The target is the FKBP-type prolyl isomerase domain of trigger factor from Pelagibacter ubique. Trigger factor is a bacterial chaperone that helps newly made proteins fold.

Target sequence: ENLVIFDYKATIDGKDFTGGEGKNTQLILGKDLFIKGFDKQLIGVKKNDEKSVDVTLPENYPQKEYANKKANFICKITEVKKSEEV

The site includes a strand running through the target's T25, Q26, L27 and I28, the loop from F17 to N24, and nearby loops bearing F34 and Y61. The binder is a 126-residue nanobody, numbered sequentially rather than by an antibody scheme.

Starting binder: QVQLVESGGGLVQPGGSLRLSCAASGSVFRYSNMGWYRQAPGKQRELVAHITINGRTNYADSVKGRFTISRDNAKNTVYLQMNSLKPEDTAVYYCNEYPGGDDDNELARYGGAYSWGQGTQVTVSS

Structure prediction before any mutation:
């Protein structure tokens, strides 16, 4: 399984929102452990790729105006590694 | 599929202590930040504490100085030590995991919110 390390900036309707950035985010692909449907869109990425990912934010997002809204993530891939199993 | 199993809840008197455990089965724990959440009857689920892959911690104001989150990566387990318990701490306590990262922001904490454990009941009553 691949571990993808990336920075991201997310927008809703083209606008930034509070909490919509991440740095050095660690995601093992194939387990759907971030936002539903997110990790499948990173299959095949390589170091230094920039990848656009579209997902729907979860129902229980703290800012209710963003719950269930579609967000676009611009992901800058900083590393792709094979993960170690625990 | 990763599974999260909370335990350690129970009935305790005000001022008492409990230690909650959350065991994760699966291969991703070391790459995940971990959080403890709680939900009281009639209220929304709220974040109590979180701990990053590097061991950095943060706490809700209502529990600072009373609760301590920790993790044991060898056992794939996160803990919540709860001291000086108050009746308002009564809730079902849940753990959750989310992708690890340098910064701990709301999107990261709530991105995986649909992968909840079963929870463990904590009741603080005289």
């Amino acid at each position: 399984e691949n571990l993808v390390i990336f920075d991201y900036k997310a927008t809703i309707d083209g606008k930034d929102f509070t909490g919509g950035e991440g740095k050095n985010t660690q995601l093992i692909l194939g387990k759907d452990l971030f936002i539903k449907g997110f990790d499948k869109q990173l299959i095949g990425v390589k170091k230094n790729d920039e990848k656009s990912v579209d997902v729907t934010l979860p129902e229980n997002y703290p800012q209710k105006e963003y719950a269930n809204k579609k967000a676009n993530f611009i992901c800058k891939i900083t590393e792709v590694k094979k993960s170690e199993e625990v | 599929q990763v599974q999260l199993v909370e335990s350690g809840g129970g009935l305790v008197q005000p001022g008492g202590s409990l230690r909650l455990s959350c065991a994760a089965s699966g291969s991703v724990f070391r790459y995940s930040n971990m959080g403890w959440y709680r939900q009281a009857p009639g209220k929304q689920r709220e974040l109590v504490a979180h701990i990053t892959i590097n061991g950095r911690t943060n706490y809700a104001d209502s529990v600072k100085g009373r609760f301590t989150i920790s993790r044991d990566n060898a056992k794939n387990t996160v803990y919540l030590q709860m001291n000086s318990l108050k009746p308002e701490d009564t809730a079902v306590y849940y753990c959750n995991e989310y992708p690890g990262g340098d910064d701990d922001n709301e999107l990261a904490r709530y991105g995986g919110a649909y992968s909840w454990g079963q929870g463990t009941q904590v009741t603080v009553s005289s």

Every structure and outcome here is a model's prediction, not an experimental result. Each variant is built on, and compared with, the best design so far: the incumbent.

## Histidine at 100

Q: Would you expect G100H, in the binder's CDR3, to destabilise the complex?

A: No, predicted stability stays about the same. Histidine keeps glycine's backbone hydrogen bond with the target's Q26 and adds no contact of its own. Binder E97 picks up target L33 as binder V28 lets go of it. The incumbent stays.

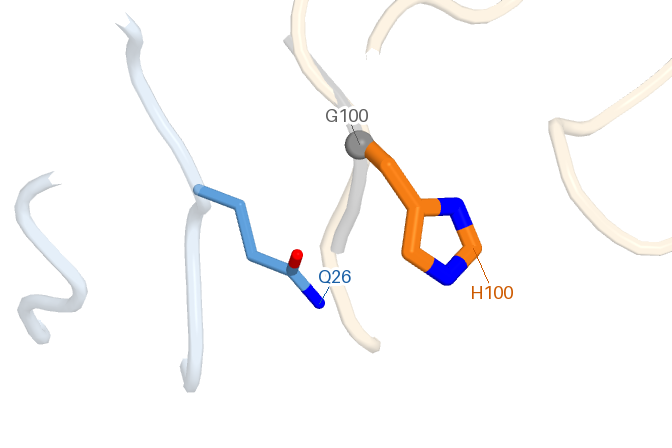
G100H beside target Q26, with the old side chain gray, the new one orange and target residues blue. Each close-up shows one of several predicted models, with close polar atoms joined by dashes; the text counts only contacts that most of the models share.

## Histidine in CDR1

Q: Briefly: Y31H and binding?

A: No real effect is predicted. The binder's tyrosine rests on target L3 and I28. Histidine keeps L3 and exchanges I28 for V86 and a hydrogen bond to Q26, apparently an even trade. Tyrosine is retained.

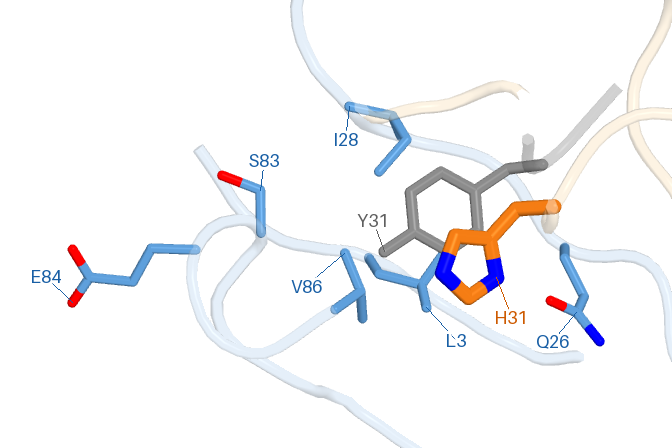
Y31H with target L3, Q26, I28 and V86.

## Two CDR3 glycines

Q: If G101L and G112Y were adopted, would they be worth keeping?

A: No, predicted binding declines steeply, and the model cannot place the binder reliably. Binder G101 skims target K23 to T25, while G112 skims L33 and F34. Either larger side chain could crowd the interface, but the pair cannot tell us which.

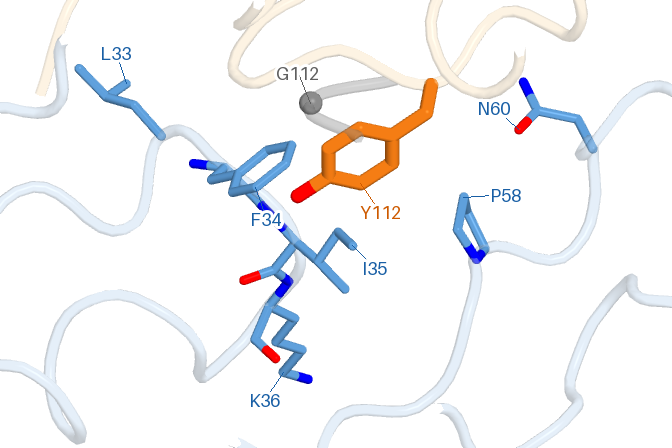
G112Y, laid onto the earlier pose, near target L33, F34 and P58.

## Leucine at 112

Q: Which way does G112L shift predicted affinity?

A: Upward. Where glycine hardly reached the target, leucine settles against its F34, P58, Y61 and F73. Burying a greasy side chain among these rings probably explains the gain. Binder Y114 also gains target L27 and L33 while losing K36, and binder L107 leaves target Y61. This variant becomes the incumbent.

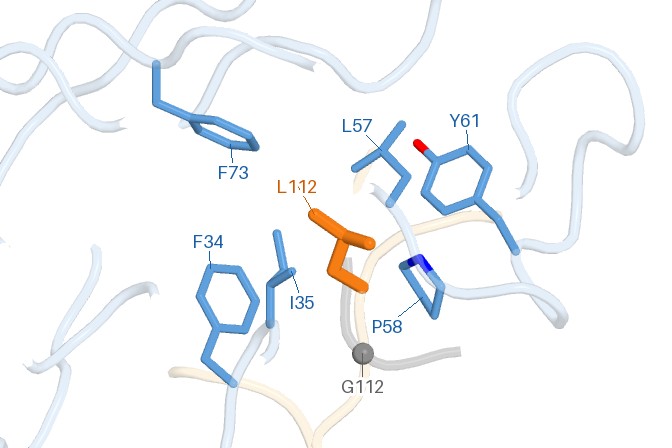
G112L among target F34, P58, Y61 and F73, with the old binder laid onto the new pose.

## Methionine at 101

Q: Would you expect G101M to destabilise the complex?

A: Yes, it is likely destabilised severely, with no dependable pose left. This time the binder's G101 changes alone. It lies along target K23 to T25, next to the backbone hydrogen bonds made by binder residues 100 and 102. The loop may need glycine's small size or flexibility to lie that close.

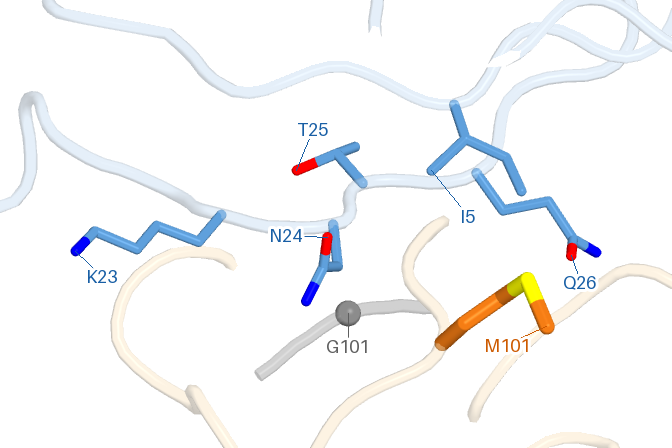
G101M beside target K23, N24, T25 and Q26.

## Positions 102 and 107

Q: Briefly: D102Y plus L107V and binding?

A: Predicted binding is badly impaired. The binder's D102 had a backbone hydrogen bond with target K23, which tyrosine merely brushes. The shorter valine loses leucine's contact with target Y8, and the pose shifts. Either loss could matter, and the incumbent stays.

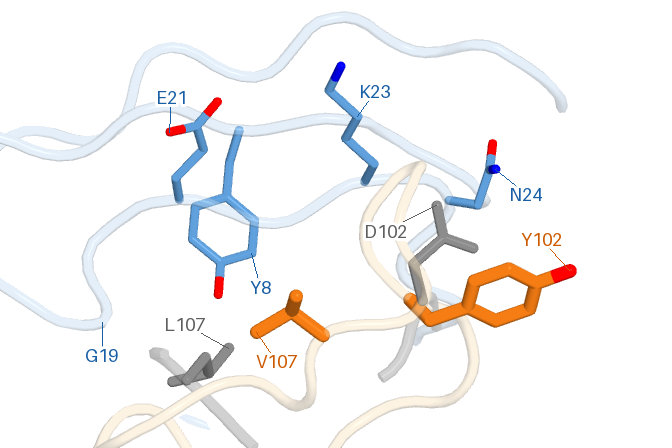
D102Y and L107V with target Y8, K23 and N24.

## Changes in CDR1 and CDR3

Q: Would R30S, G100D, G101T and L112V be worth keeping together?

A: No, predicted binding falls sharply. Serine gives up the binder's salt bridge to target E84, and valine retains only target F34 from leucine's hydrophobic cluster. Aspartate preserves the backbone bond with target Q26, and threonine adds hydrogen bonds to target K23 and T25. Those additions do not rescue the variant, though no single mutation can be blamed.

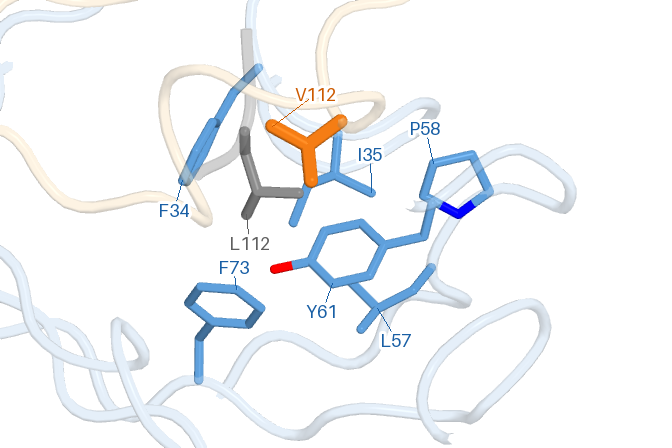
L112V with target F34, P58, Y61 and F73.

## Leucine at 100

Q: In which direction does G100L move affinity?

A: Downward; affinity likely drops a long way. The backbone bond with target Q26 survives, leucine adds packing on that residue, and binder Y110 gains contacts with target G19 and Y61. The contacts do not explain the drop. Neither does size alone, since histidine was tolerated here.

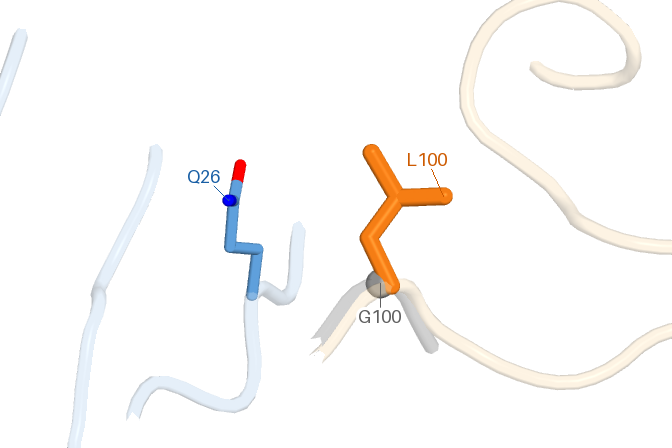
G100L beside target Q26.

## Leucine at 109

Q: Would you expect R109L to destabilise the complex?

A: No, stability likely stays about the same. The binder's arginine has no lasting contact with the target, and leucine only grazes its P62. In this pose neither side chain seems to contribute much, and the mutation is not kept.

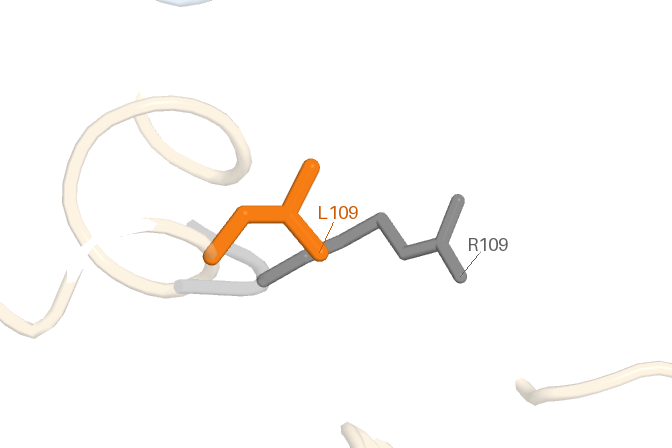
R109L, with no target residue close enough to be drawn.

## Along CDR3

Q: Briefly: P99K, N105A, E106I and L112F, and binding?

A: Binding is predicted to suffer greatly, and no credible pose emerges. In the incumbent, binder P99 lies on target F34, N105 hydrogen-bonds to the backbone of target E21, and E106 is peripheral. Losing proline's rigidity, removing that bond or forcing a ring into L112's space could each be responsible.

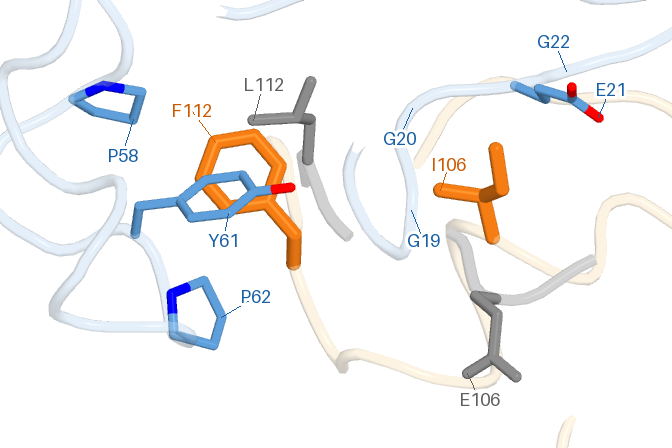
E106I and L112F, laid onto the earlier pose, near target G19, E21, P58 and Y61.

## Serine at 103

Q: If D103S were adopted, would it be worth keeping?

A: Not especially; predicted binding barely changes. Aspartate makes no stable contact, whereas serine hydrogen-bonds to the backbone of target K23. Binder Y31 and L107 also gain target S83 and Y61, respectively. An exposed hydrogen bond may gain little because it replaces one to water. The incumbent stays.

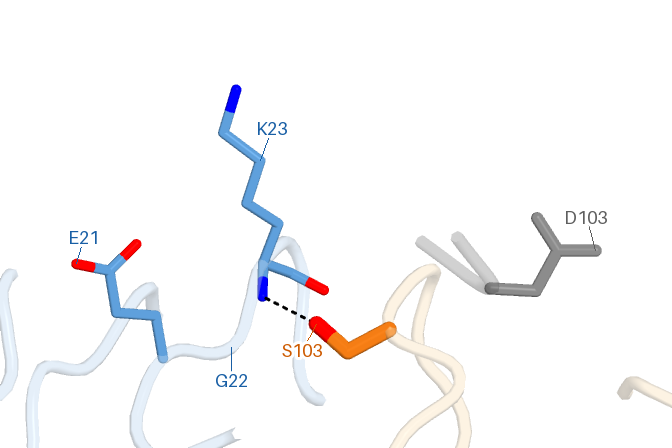
D103S beside target E21, G22 and K23.

## Polar residues in CDR2 and CDR3

Q: Which way do I53T, D102E, D103S and L107E shift affinity?

A: Upward; affinity likely rises. In CDR2, threonine hydrogen-bonds to target Q26, which isoleucine only brushed. Binder E102 keeps the backbone bond with target K23, S103 bonds to the backbone of target E21, and E107 gives up target Y8 to hover near P62.

The pose shifts, and the binder's unchanged D104 now bonds to the backbone of target G19 and E21. This glycine-rich target loop leaves its backbone accessible, which plausibly suits polar partners. The credit belongs to the set, and all four mutations enter the incumbent.

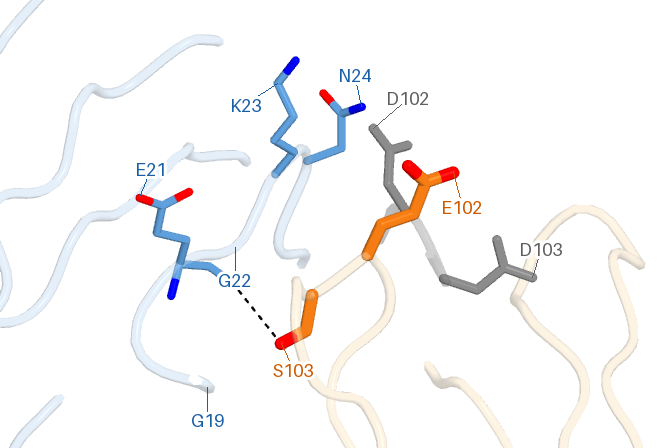
D102E and D103S with target G19, E21 and K23.

## Positions 28 and 111

Q: Would you expect V28E with G111I to destabilise the complex?

A: Yes, it is likely destabilised. The binder's V28 sits against target I28, K31 and L33. Glutamate forms a salt bridge with K31, but loses L33 and approaches the like-charged target E1. Isoleucine at 111 adds packing on target F17, Y61 and Y66, where glycine made little contact. Meanwhile, binder T53 and D104 lose hydrogen bonds to target Q26 and E21. The costs seem to outweigh the additions.

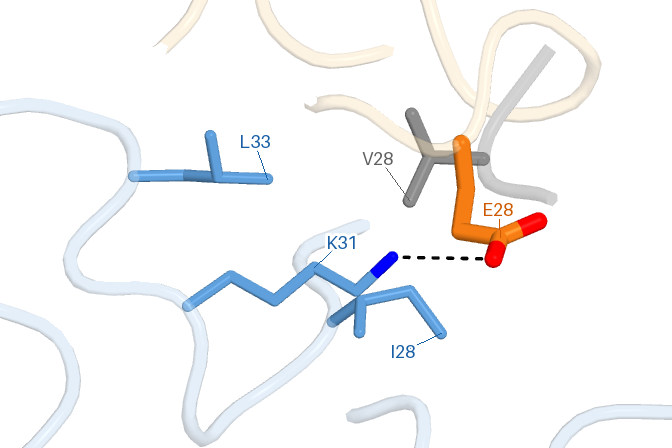
V28E with target I28, K31 and L33.

## Aromatic and small side chains

Q: Briefly: V28Y, S103A, A108S and Y114V, and binding?

A: A large impairment is predicted. Binder Y28 keeps valine's partners and adds a hydrogen bond to target K31, while S108 engages target Y61 and Q63. However, alanine at 103 loses the bond to target E21, and valine at 114 holds only L33 of the target's L27, L33 and F34. Shrinking that hydrophobic contact is a plausible cause, though it is not isolated.

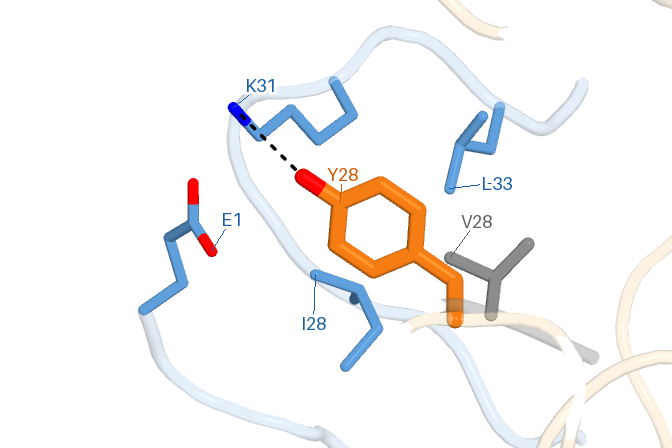
V28Y with target I28, K31 and L33.

## A hydroxyl and a methyl

Q: Would Y31F and G100A be worth keeping?

A: No, predicted binding declines sharply. Phenylalanine keeps target I28 but loses L3, S83 and tyrosine's hydrogen bond to the E84 backbone. Alanine retains the backbone bond with target Q26 and presses against that residue, while binder T53 and S103 lose their hydrogen bonds. Both changes are chemically small, and their effects cannot be separated.

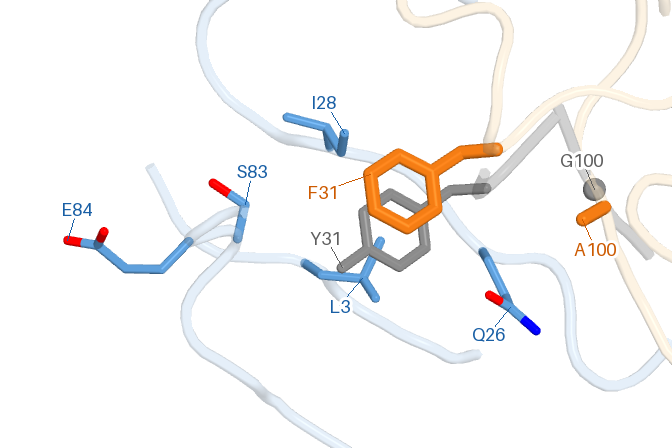
Y31F and G100A with target L3, Q26, I28, S83 and E84.

## Positions 100 and 111

Q: In which direction do G100N and G111E move affinity?

A: Downward, and by a wide predicted margin. Asparagine keeps the backbone bond and adds packing on target Q26, while glutamate reaches target Y61 and Q63. Binder T53 loses its bond to Q26, and L112 trades target P58 for Y8. As with alanine, a side chain at 100 may be disturbing Q26, but the glutamate could also be at fault.

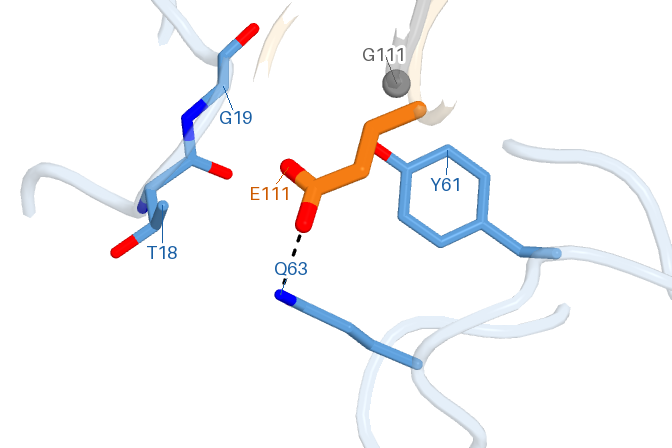
G111E near target Y61 and Q63, with the old binder laid onto the new pose.

## Neighbours 109 and 110

Q: Would you expect R109L with Y110A to destabilise the complex?

A: No, the complex is likely stabilised. Arginine only skimmed target Y8, G22 and T25, but leucine now nestles against target F34. Alanine gives up tyrosine's contact with target P62, and binder A108 gains target Y61.

R109L alone made little difference in an earlier incumbent. The shifted pose, the removal of the neighbouring ring, or both may now let it reach hydrophobic surface. The pair is carried forward.

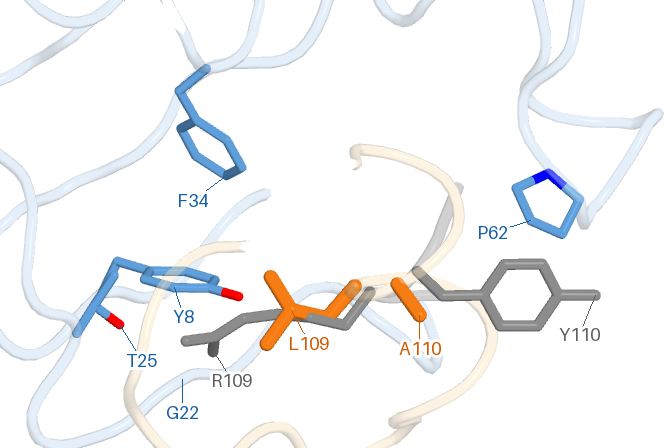
R109L and Y110A with target Y8, F34 and P62.

## Changes in CDR2 and CDR3

Q: Briefly: T53E, P99S, E107P and Y114M, and binding?

A: Predicted binding is severely impaired, with no trustworthy pose. The variant replaces the binder's T53, which bonds to target Q26, along with P99 and Y114, which both touch target F34. Moving a proline from 99 to 107 may also reshape CDR3. The cause is unresolved, and the incumbent stays.

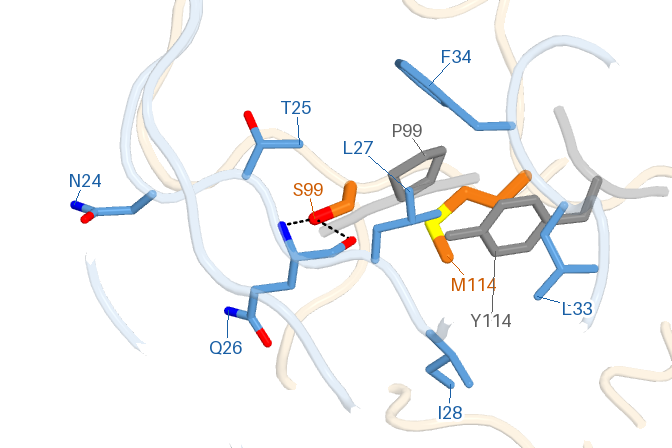
Y114M and P99S with target L27, L33 and F34.

## Positions 31, 101, 103 and 112

Q: Would Y31H, G101F, S103T and L112M be worth keeping?

A: No, predicted binding drops steeply and the model finds no convincing placement. The variant alters the binder's contacts with target I28 (Y31), E21 (S103) and the F34 cluster (L112). G101F is a natural suspect, since methionine there was damaging on its own, but the other mutations may contribute.

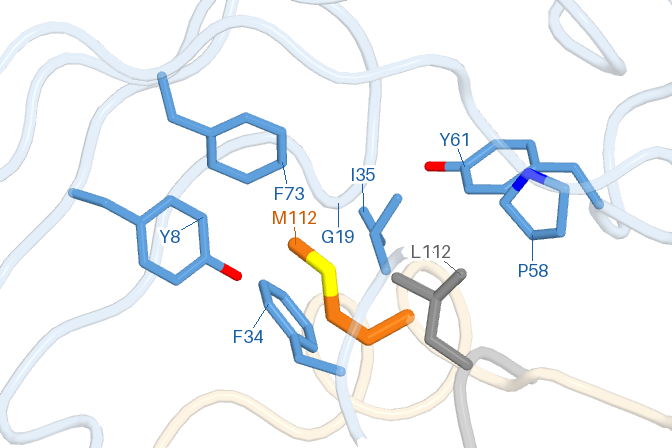
L112M among target F34, I35, P58 and Y61.

## What this target wants

The best design carries I53T, D102E, D103S, L107E, R109L, Y110A and G112L. It is predicted to bind far better than the starting nanobody, and its modelled interface is confident.

Final binder: QVQLVESGGGLVQPGGSLRLSCAASGSVFRYSNMGWYRQAPGKQRELVAHITTNGRTNYADSVKGRFTISRDNAKNTVYLQMNSLKPEDTAVYYCNEYPGGESDNEEALAGLAYSWGQGTQVTVSS

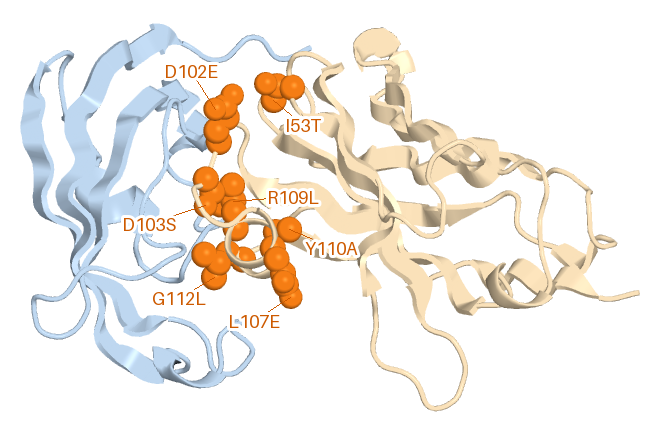
The final complex, with the target pale blue, the binder pale orange and the changed side chains as orange spheres.

The predictions favor hydrophobic cover around the target's F34. Leucine at binder position 112, reaching F34, I35, P58 and Y61, is the only mutation that helps on its own. Binder P99, L109 and Y114 surround F34 too, while binder V28 and Y31 cover the neighbouring patch around target I28.

Along the target's G19 to Q26 stretch, the predictions favor backbone pairing through binder residues 100 and 102, with polar partners at 53, 103 and 104. Glycine is the safest choice at 100, although histidine is tolerated.

Above all, the predictions argue against replacing binder G101: every variant that does so fares much worse. They also discourage leucine at 100 and, less directly, replacing P99, G111, L112 or Y114, where the unfavorable variants all carry several mutations. Extra contacts alone are a poor guide, since several variants gain them while losing predicted affinity.